The target is the GIY-YIG domain of UvrABC system protein C from Haloquadratum walsbyi, a protein of nucleotide excision repair. Its site spans helix, strand and loop, with acidic side chains lying beside a group of arginines.

Target sequence: AEPGVYQFLEDNTVRYVGKALELRDRVRSYADPRSERIRQMVARADDIDIALTETETQALLLEANLIKRHQPRYNV

Starting antibody Fv: VH: QVQLVQSGAEVKKPGASVKVSCKAFGYTFTNHGIHWVRQAPGQGLEWVGWIGASGRTARYAQKFQGRVTMTRDTSISTAYMELSRLRSDDTAVYYCARRSGKSDNSGLAYWGQGTMVTVSS VL: DIQMTQSPSSVSASVGDRVTIACQASQSISSYLNWYQQRPGKAPQLLIYKASNLQSGVPSRFSGSGSGTDFTLTINSLQPEDFATYYCQQDDSILWTFGGGTKLEIK

The two are predicted to dock like this:
Amino acid sequence: AEPGVYQFLEDNTVRYVGKALELRDRVRSYADPRSERIRQMVARADDIDIALTETETQALLLEANLIKRHQPRYNV
Amino acid sequence: QVQLVQSGAEVKKPGASVKVSCKAFGYTFTNHGIHWVRQAPGQGLEWVGWIGASGRTARYAQKFQGRVTMTRDTSISTAYMELSRLRSDDTAVYYCARRSGKSDNSGLAYWGQGTMVTVSS
Amino acid sequence: DIQMTQSPSSVSASVGDRVTIACQASQSISSYLNWYQQRPGKAPQLLIYKASNLQSGVPSRFSGSGSGTDFTLTINSLQPEDFATYYCQQDDSILWTFGGGTKLEIK
């Protein structure tokens, strides 16, 4: 397991960006979404992109930059 | 420039199936999904469903669930909608359409010319 | 499903008039509403996306407003090519729905 970011995509449009220390576990957890908002986001998505980082701090910064760049519909 | 070109008109009997094609030009086909919208004569627009850019995910309006299948063939840049167990109230023009592709714009910016499907006994 | 109700179902107007068309959603859709124009015998054309944004190439006489459940399309100074049917459509849900349409006829 490595730190990194993930992006849920609808038709190659970034709909949600997240980060994790354990990327595979975090992405797998979306099979049982915790809220209606997240459930709808997952149901809308047709692809997921993953990017590993060397450190947790790099993942945090990358996540912030991707959210700023894409303004994803499902990020708060 | 983006263009969607659909197959020609079809006349079918009740109980048959129809498969409408939508060939894409002027963009990277695998970057965008295809929506299908129909319009019965003199009536409004009705969303039928969507097949995603990846080709792995499709969503259908509830009333078509179990009767419609949407697929795509990336080798010829073509999307398909197949509707089975046709009834007379399936008579409509069927459009394929694509989203703009911009993150803040989910509107259907590109439309095919439409395919008339007539179901008559 | 989210029901979209348009009013009026039809309207008669003259070239140069200002026309307002309403669309109401059965639940909040935030600003995730699009407007389409369909001229007779033609495919629909996107006019407005995300409630108020003008699609590229659409004349500035068209404008959209609203959020939540109540939305409005306004056409200022009608032109002959504006006599068409107008549809709202929500994309808030994974299941999209259109309004019933508003037919704009020449008086």

Antibody residues carry H: or L: for the heavy or light chain and are numbered sequentially along each; unprefixed residues are the target's. All structures, and every gain, loss or neutral result, are computational estimates rather than measurements.

At the start, the heavy chain meets D11, N12, D46 and D47 and reaches R15 and R73, while the light chain lies against A43, R44 and R73. Each trial makes its swaps on the template, the best design so far.

## Trial 1: H:R99D

The swap H:R99D comes out far behind the starting design in the prediction. In CDR-H3, the arginine forms a salt bridge with D11, although it also lies near the positive R15. The variant cannot be placed reliably on the target. Aspartate plausibly turns the attraction to D11 into repulsion.

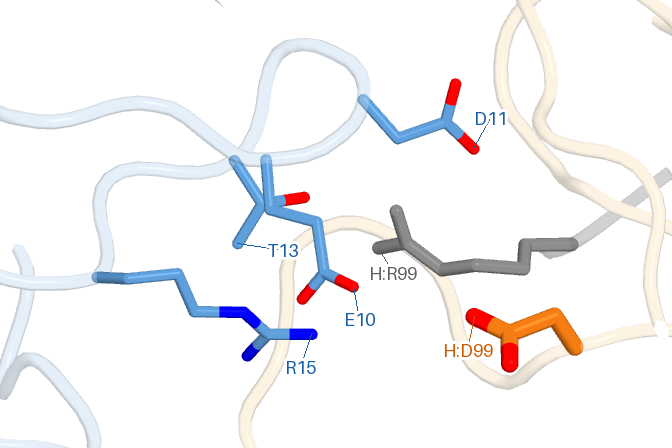
H:R99D near E10, D11, T13 and R15, with the old side chain gray, the new one orange and target residues blue. Only one of the repeated predictions is pictured each time, with dashes for its possible hydrogen bonds; the text goes by what most predictions agree on, which may be fewer bonds.

## Trial 2: H:N31D + H:S54G

Together, H:N31D + H:S54G probably come out behind. In CDR-H1, H:D31 hydrogen-bonds to N12 through its side chain instead of its backbone, and in CDR-H2 glycine gives up a marginal contact with D46. H:W50 and H:A53 also lose hydrogen bonds to D11. Added negative charge or a looser loop could be responsible.

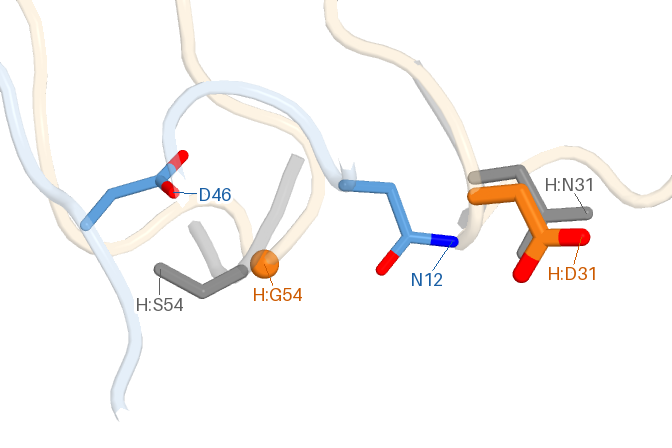
H:N31D + H:S54G, shown with N12 and D46.

## Trial 3: L:S93Q

With L:S93Q, the design comes out ahead in the prediction and becomes the template. The CDR-L3 serine makes a backbone hydrogen bond to R44, whereas the longer glutamine rests against Q40. Elsewhere, H:T30 gains a backbone hydrogen bond to N12, H:S54 bonds to D46 and H:W50 meets R44, so the benefit may partly lie in how the heavy chain settles.

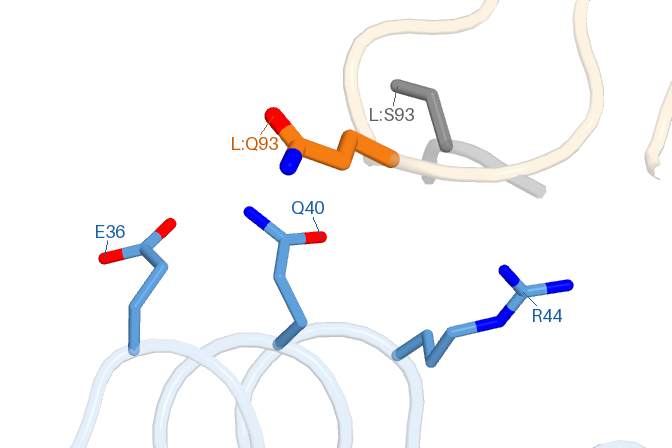
L:S93Q beside E36, Q40 and R44.

## Trial 4: H:A53N + L:Y32E

The pair H:A53N + L:Y32E comes out far behind. In CDR-H2, H:A53 fits against D11 and bonds through its backbone to D11 and D46, while L:Y32 in CDR-L1 lies against R73. No dependable pose emerges for the variant. Crowding at the alanine's position is possible, but neither swap can be singled out.

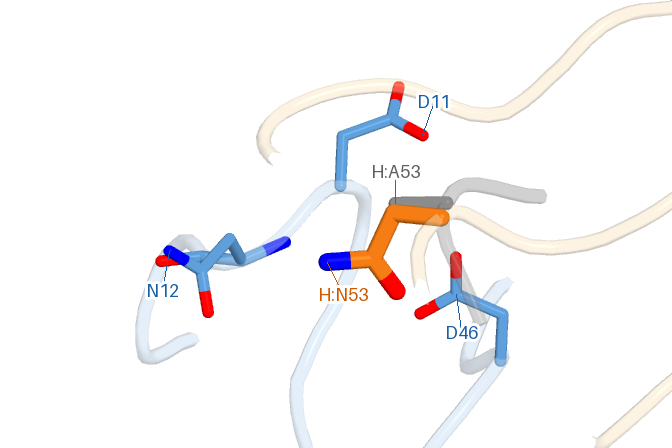
H:A53N with D11, N12 and D46.

## Trial 5: H:A53Y

H:A53Y falls behind the template in the prediction. Tyrosine keeps the backbone bond to D46, lies against N12, D46 and D47, and hydrogen-bonds to D47. However, the alanine's contacts with D11 vanish, as do hydrogen bonds from H:T30, H:W50 and the H:S54 backbone. The large ring seems to make its contacts at its neighbours' expense.

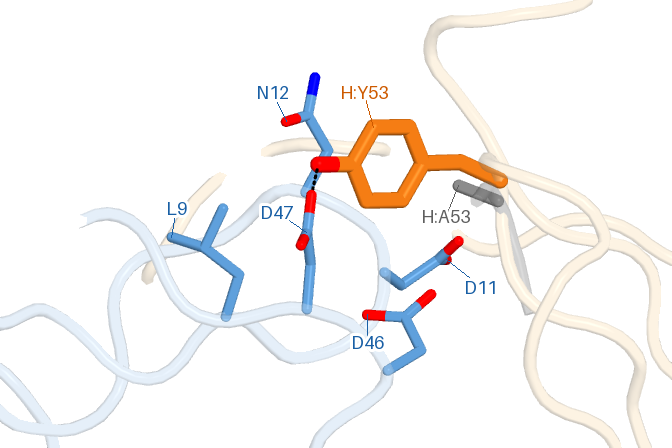
H:A53Y among L9, D11, N12, D46 and D47.

## Trial 6: H:G33K + L:Y32W

The prediction puts H:G33K + L:Y32W ahead, and both swaps enter the template. In CDR-H1, lysine retains the glycine's backbone bond to D11, adds a salt bridge to it and lies against D46. Tryptophan loses the tyrosine's contact with R73 and only grazes Q40 and R44.

The pose shifts: H:S54 now bonds to D47 and H:R56 pairs with D49, while H:T30 and H:W50 lose hydrogen bonds. A positive charge among aspartates is an appealing explanation, although this trial does not separate the swaps.

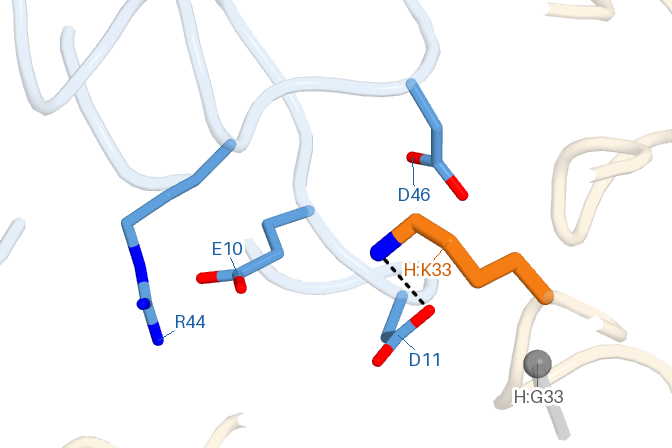
H:G33K with E10, D11, R44 and D46.

## Trial 7: H:K33R + H:S54H

H:K33R + H:S54H likely comes out behind the new template. Arginine preserves the lysine's contacts and adds, among others, a salt bridge with D46 and a bond to the R44 backbone. Histidine bonds to N12 where serine bonds to D47. Losing that D47 bond, or accommodating larger side chains, may outweigh the additions.

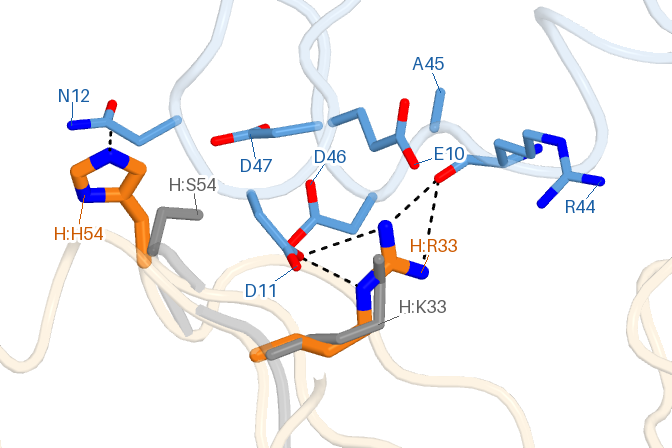
H:K33R + H:S54H amid D11, N12, R44, D46 and D47.

## Trial 8: H:R56G

H:R56G leaves the design behind in the prediction. This CDR-H2 arginine forms salt bridges with D47 and D49, and glycine keeps no lasting contact. A long, positive side chain appears well matched to this acidic strand.

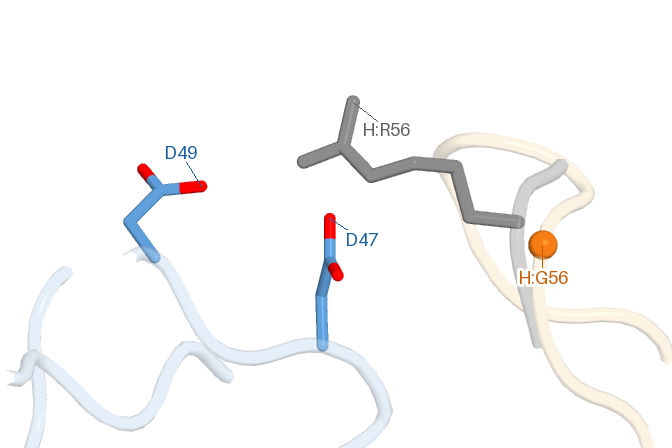
H:R56G opposite D47 and D49.

## Trial 9: H:H32S + H:S54N

The combination H:H32S + H:S54N comes out far behind. Histidine and serine alike only brush D11 from CDR-H1, while H:N54 bonds to the D46 backbone instead of D47. The pose moves, giving H:K33 a salt bridge with E10 but ending the packing of H:K33 and H:W50 against D46 and of H:A53 against D11. That lost fit may explain the drop.

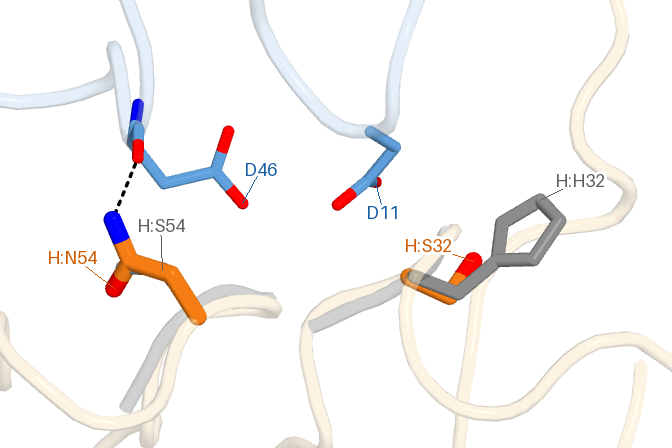
H:H32S + H:S54N near D11 and D46, with the old binder laid onto the new pose.

## Trial 10: H:K33A + L:I94R

In the prediction, H:K33A + L:I94R ends up behind. Alanine still touches D46 but loses the salt bridge and backbone bond to D11, which H:H32 now contacts. In CDR-L3, isoleucine sits against A43, whereas arginine scarcely reaches it. Either the missing charge pair or the lost nonpolar contact could account for the result.

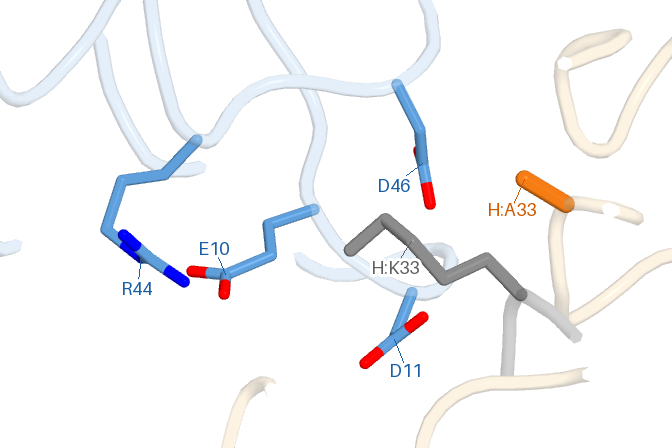
H:K33A with E10, D11, R44 and D46.

## Trial 11: L:D92Y

L:D92Y comes out about level, and the template stays. The CDR-L3 aspartate forms a salt bridge with R39 but sits near the negative E36. Tyrosine lies against and hydrogen-bonds to both, keeping the backbone bond to R39. These contacts and the relief of repulsion may roughly repay the lost salt bridge.

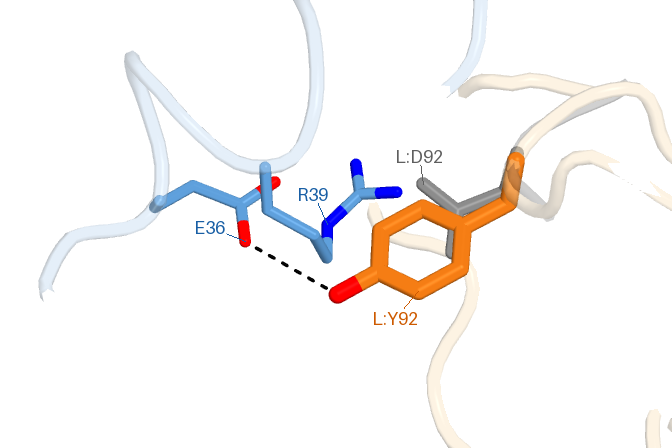
L:D92Y beside E36 and R39.

## Trial 12: L:W32N

L:W32N comes out slightly ahead in the prediction and is carried forward. Tryptophan only skims Q40 and R44, and asparagine only skims Q40, so the contacts do not explain the gain. The large ring is apparently dispensable in this pose.

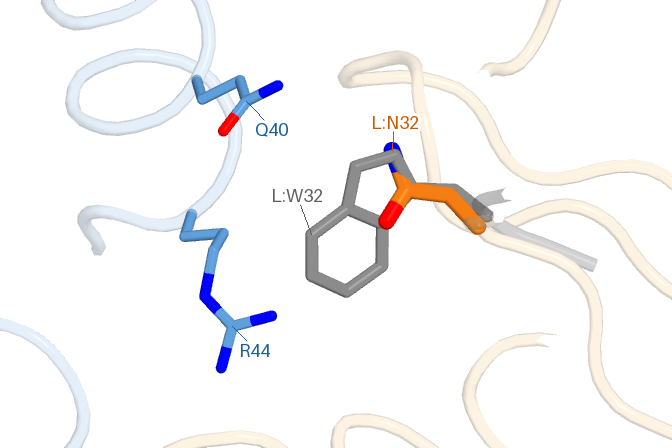
L:W32N near Q40 and R44.

## Trial 13: H:D104N

The prediction places H:D104N roughly level with the template, and it is not kept. The CDR-H3 aspartate lies against R73 in a salt bridge, while neutral asparagine hardly touches it. The H:R99 salt bridge with E10 and the H:S106 bond to R44 also disappear, suggesting that these links add little overall.

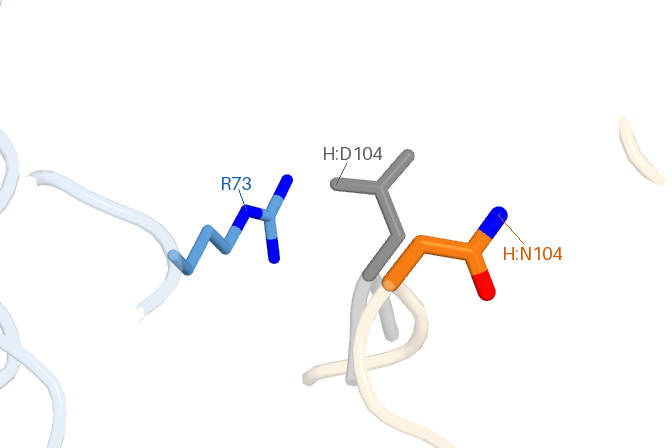
H:D104N next to R73.

## Trial 14: H:T57H

H:T57H comes out about even, leaving the template unchanged. In CDR-H2, threonine rests on D46 and bonds to its backbone; histidine instead rests on and bonds to D47. The neighbouring aspartates seem to be comparable partners for a polar residue here.

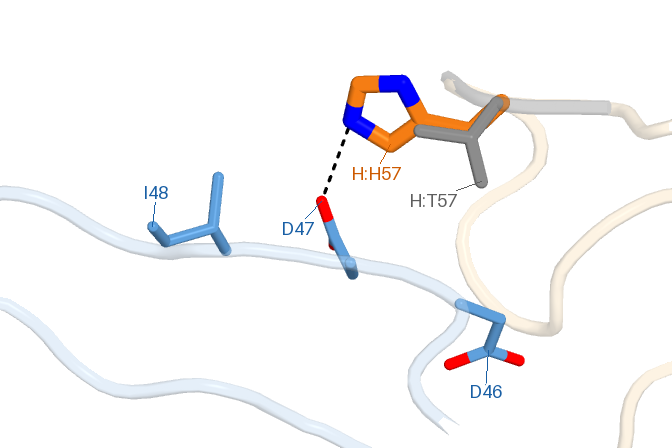
H:T57H along D46, D47 and I48.

## Trial 15: H:W50H

With H:W50H, the design falls behind in the prediction. The CDR-H2 tryptophan presses against D46, which the smaller histidine hardly reaches. H:K33 gains a salt bridge with D46, but H:T57 loses its packing there, and CDR-H3 loses links to R44 and R73. The broad indole probably fills space that histidine cannot.

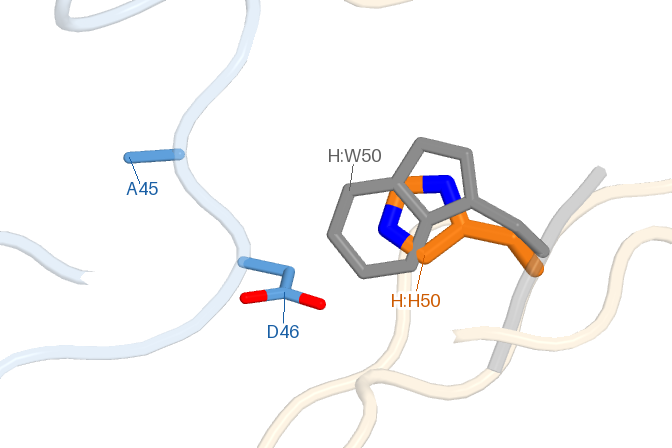
H:W50H beside A45 and D46.

## Trial 16: L:D92Y

Repeated on the template carrying L:N32, L:D92Y comes out behind. Tyrosine again trades the R39 salt bridge for packing and hydrogen bonding, but now makes no contact with E36, which may leave the loss unpaid. H:D104 also loses its salt bridge with R73, while H:S103 gains contacts there. The effect of a swap can thus depend on its surroundings.

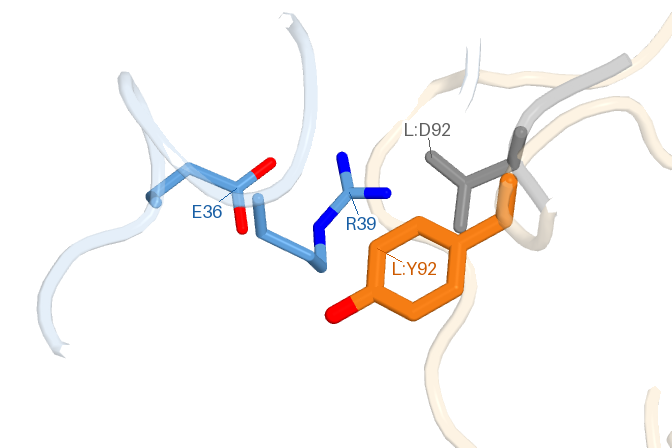
L:D92Y with E36 and R39.

## Trial 17: H:S103I + L:Q93S

H:S103I + L:Q93S finishes about level in the prediction and is not adopted. In CDR-H3, isoleucine lies against R15 and R73, and its backbone bonds to R44 instead of R73. L:Q93 by now only grazes R39 and A43, and the restored serine grazes A43. The glutamine's earlier advantage may have faded with the shifted pose, or the swaps may offset each other.

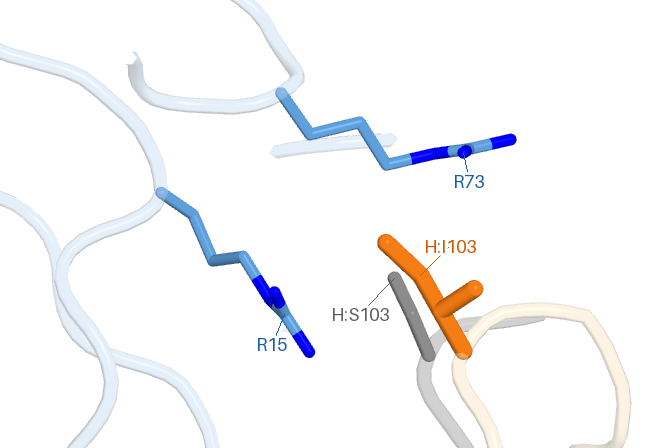
H:S103I near R15 and R73.

## Trial 18: H:N31H

H:N31H comes out neither clearly ahead nor behind, so the template stands. Histidine keeps the hydrogen bond to N12 and also leans against it. Hydrogen bonds to R15 and Q40 appear elsewhere, while the H:D104 salt bridge with R73 is lost. Either polar side chain seems adequate for N12.

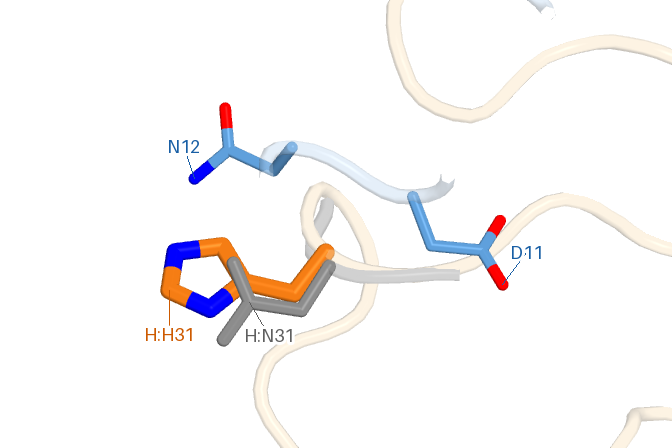
H:N31H beside D11 and N12.

## The final design

The best design is the template from trial 12, which differs from the start by H:G33K + L:Y32N + L:S93Q. It comes out far ahead of the start in the prediction, with a confidently modelled interface.

Final sequence: VH: QVQLVQSGAEVKKPGASVKVSCKAFGYTFTNHKIHWVRQAPGQGLEWVGWIGASGRTARYAQKFQGRVTMTRDTSISTAYMELSRLRSDDTAVYYCARRSGKSDNSGLAYWGQGTMVTVSS VL: DIQMTQSPSSVSASVGDRVTIACQASQSISSNLNWYQQRPGKAPQLLIYKASNLQSGVPSRFSGSGSGTDFTLTINSLQPEDFATYYCQQDDQILWTFGGGTKLEIK

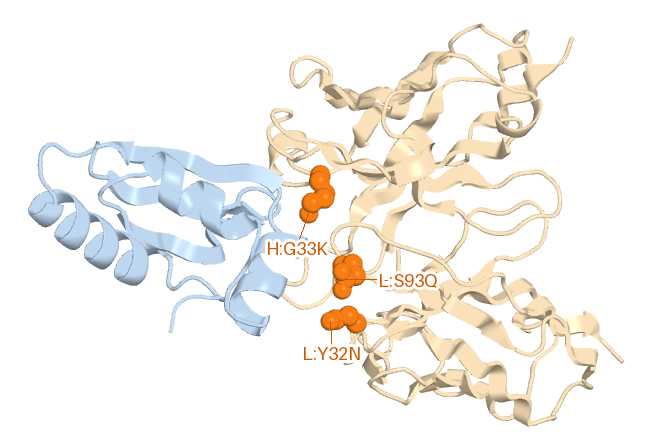
The whole final complex, with the target pale blue, the binder pale orange and side chains that differ from the start as orange spheres.

## What the predictions favor

The predictions favor positive heavy-chain residues facing the target's acids: H:K33 at D11, H:R99 at E10 and D11, and H:R56 at D47 and D49. Around them, they favor a close fit, with a broad aromatic at H:50 against D46, a small residue at H:53 against D11, and probably serine at H:54 for D47, although that position changes only in paired swaps. Polar residues at H:31 and H:57 supply hydrogen bonds, and both positions tolerate histidine.

On the light chain, L:D92 pairs with R39 and L:I94 covers A43, while a small polar residue suffices at L:32. The CDR-H3 contacts with R73 appear more forgiving.

The changes to avoid are an acid at H:99, removal of the H:R56 side chain, bulk at H:53 and a smaller ring at H:50; tyrosine at L:92 is at best neutral. Extra contacts do not assure higher predicted affinity, particularly when they disturb the fit around D11 and D46.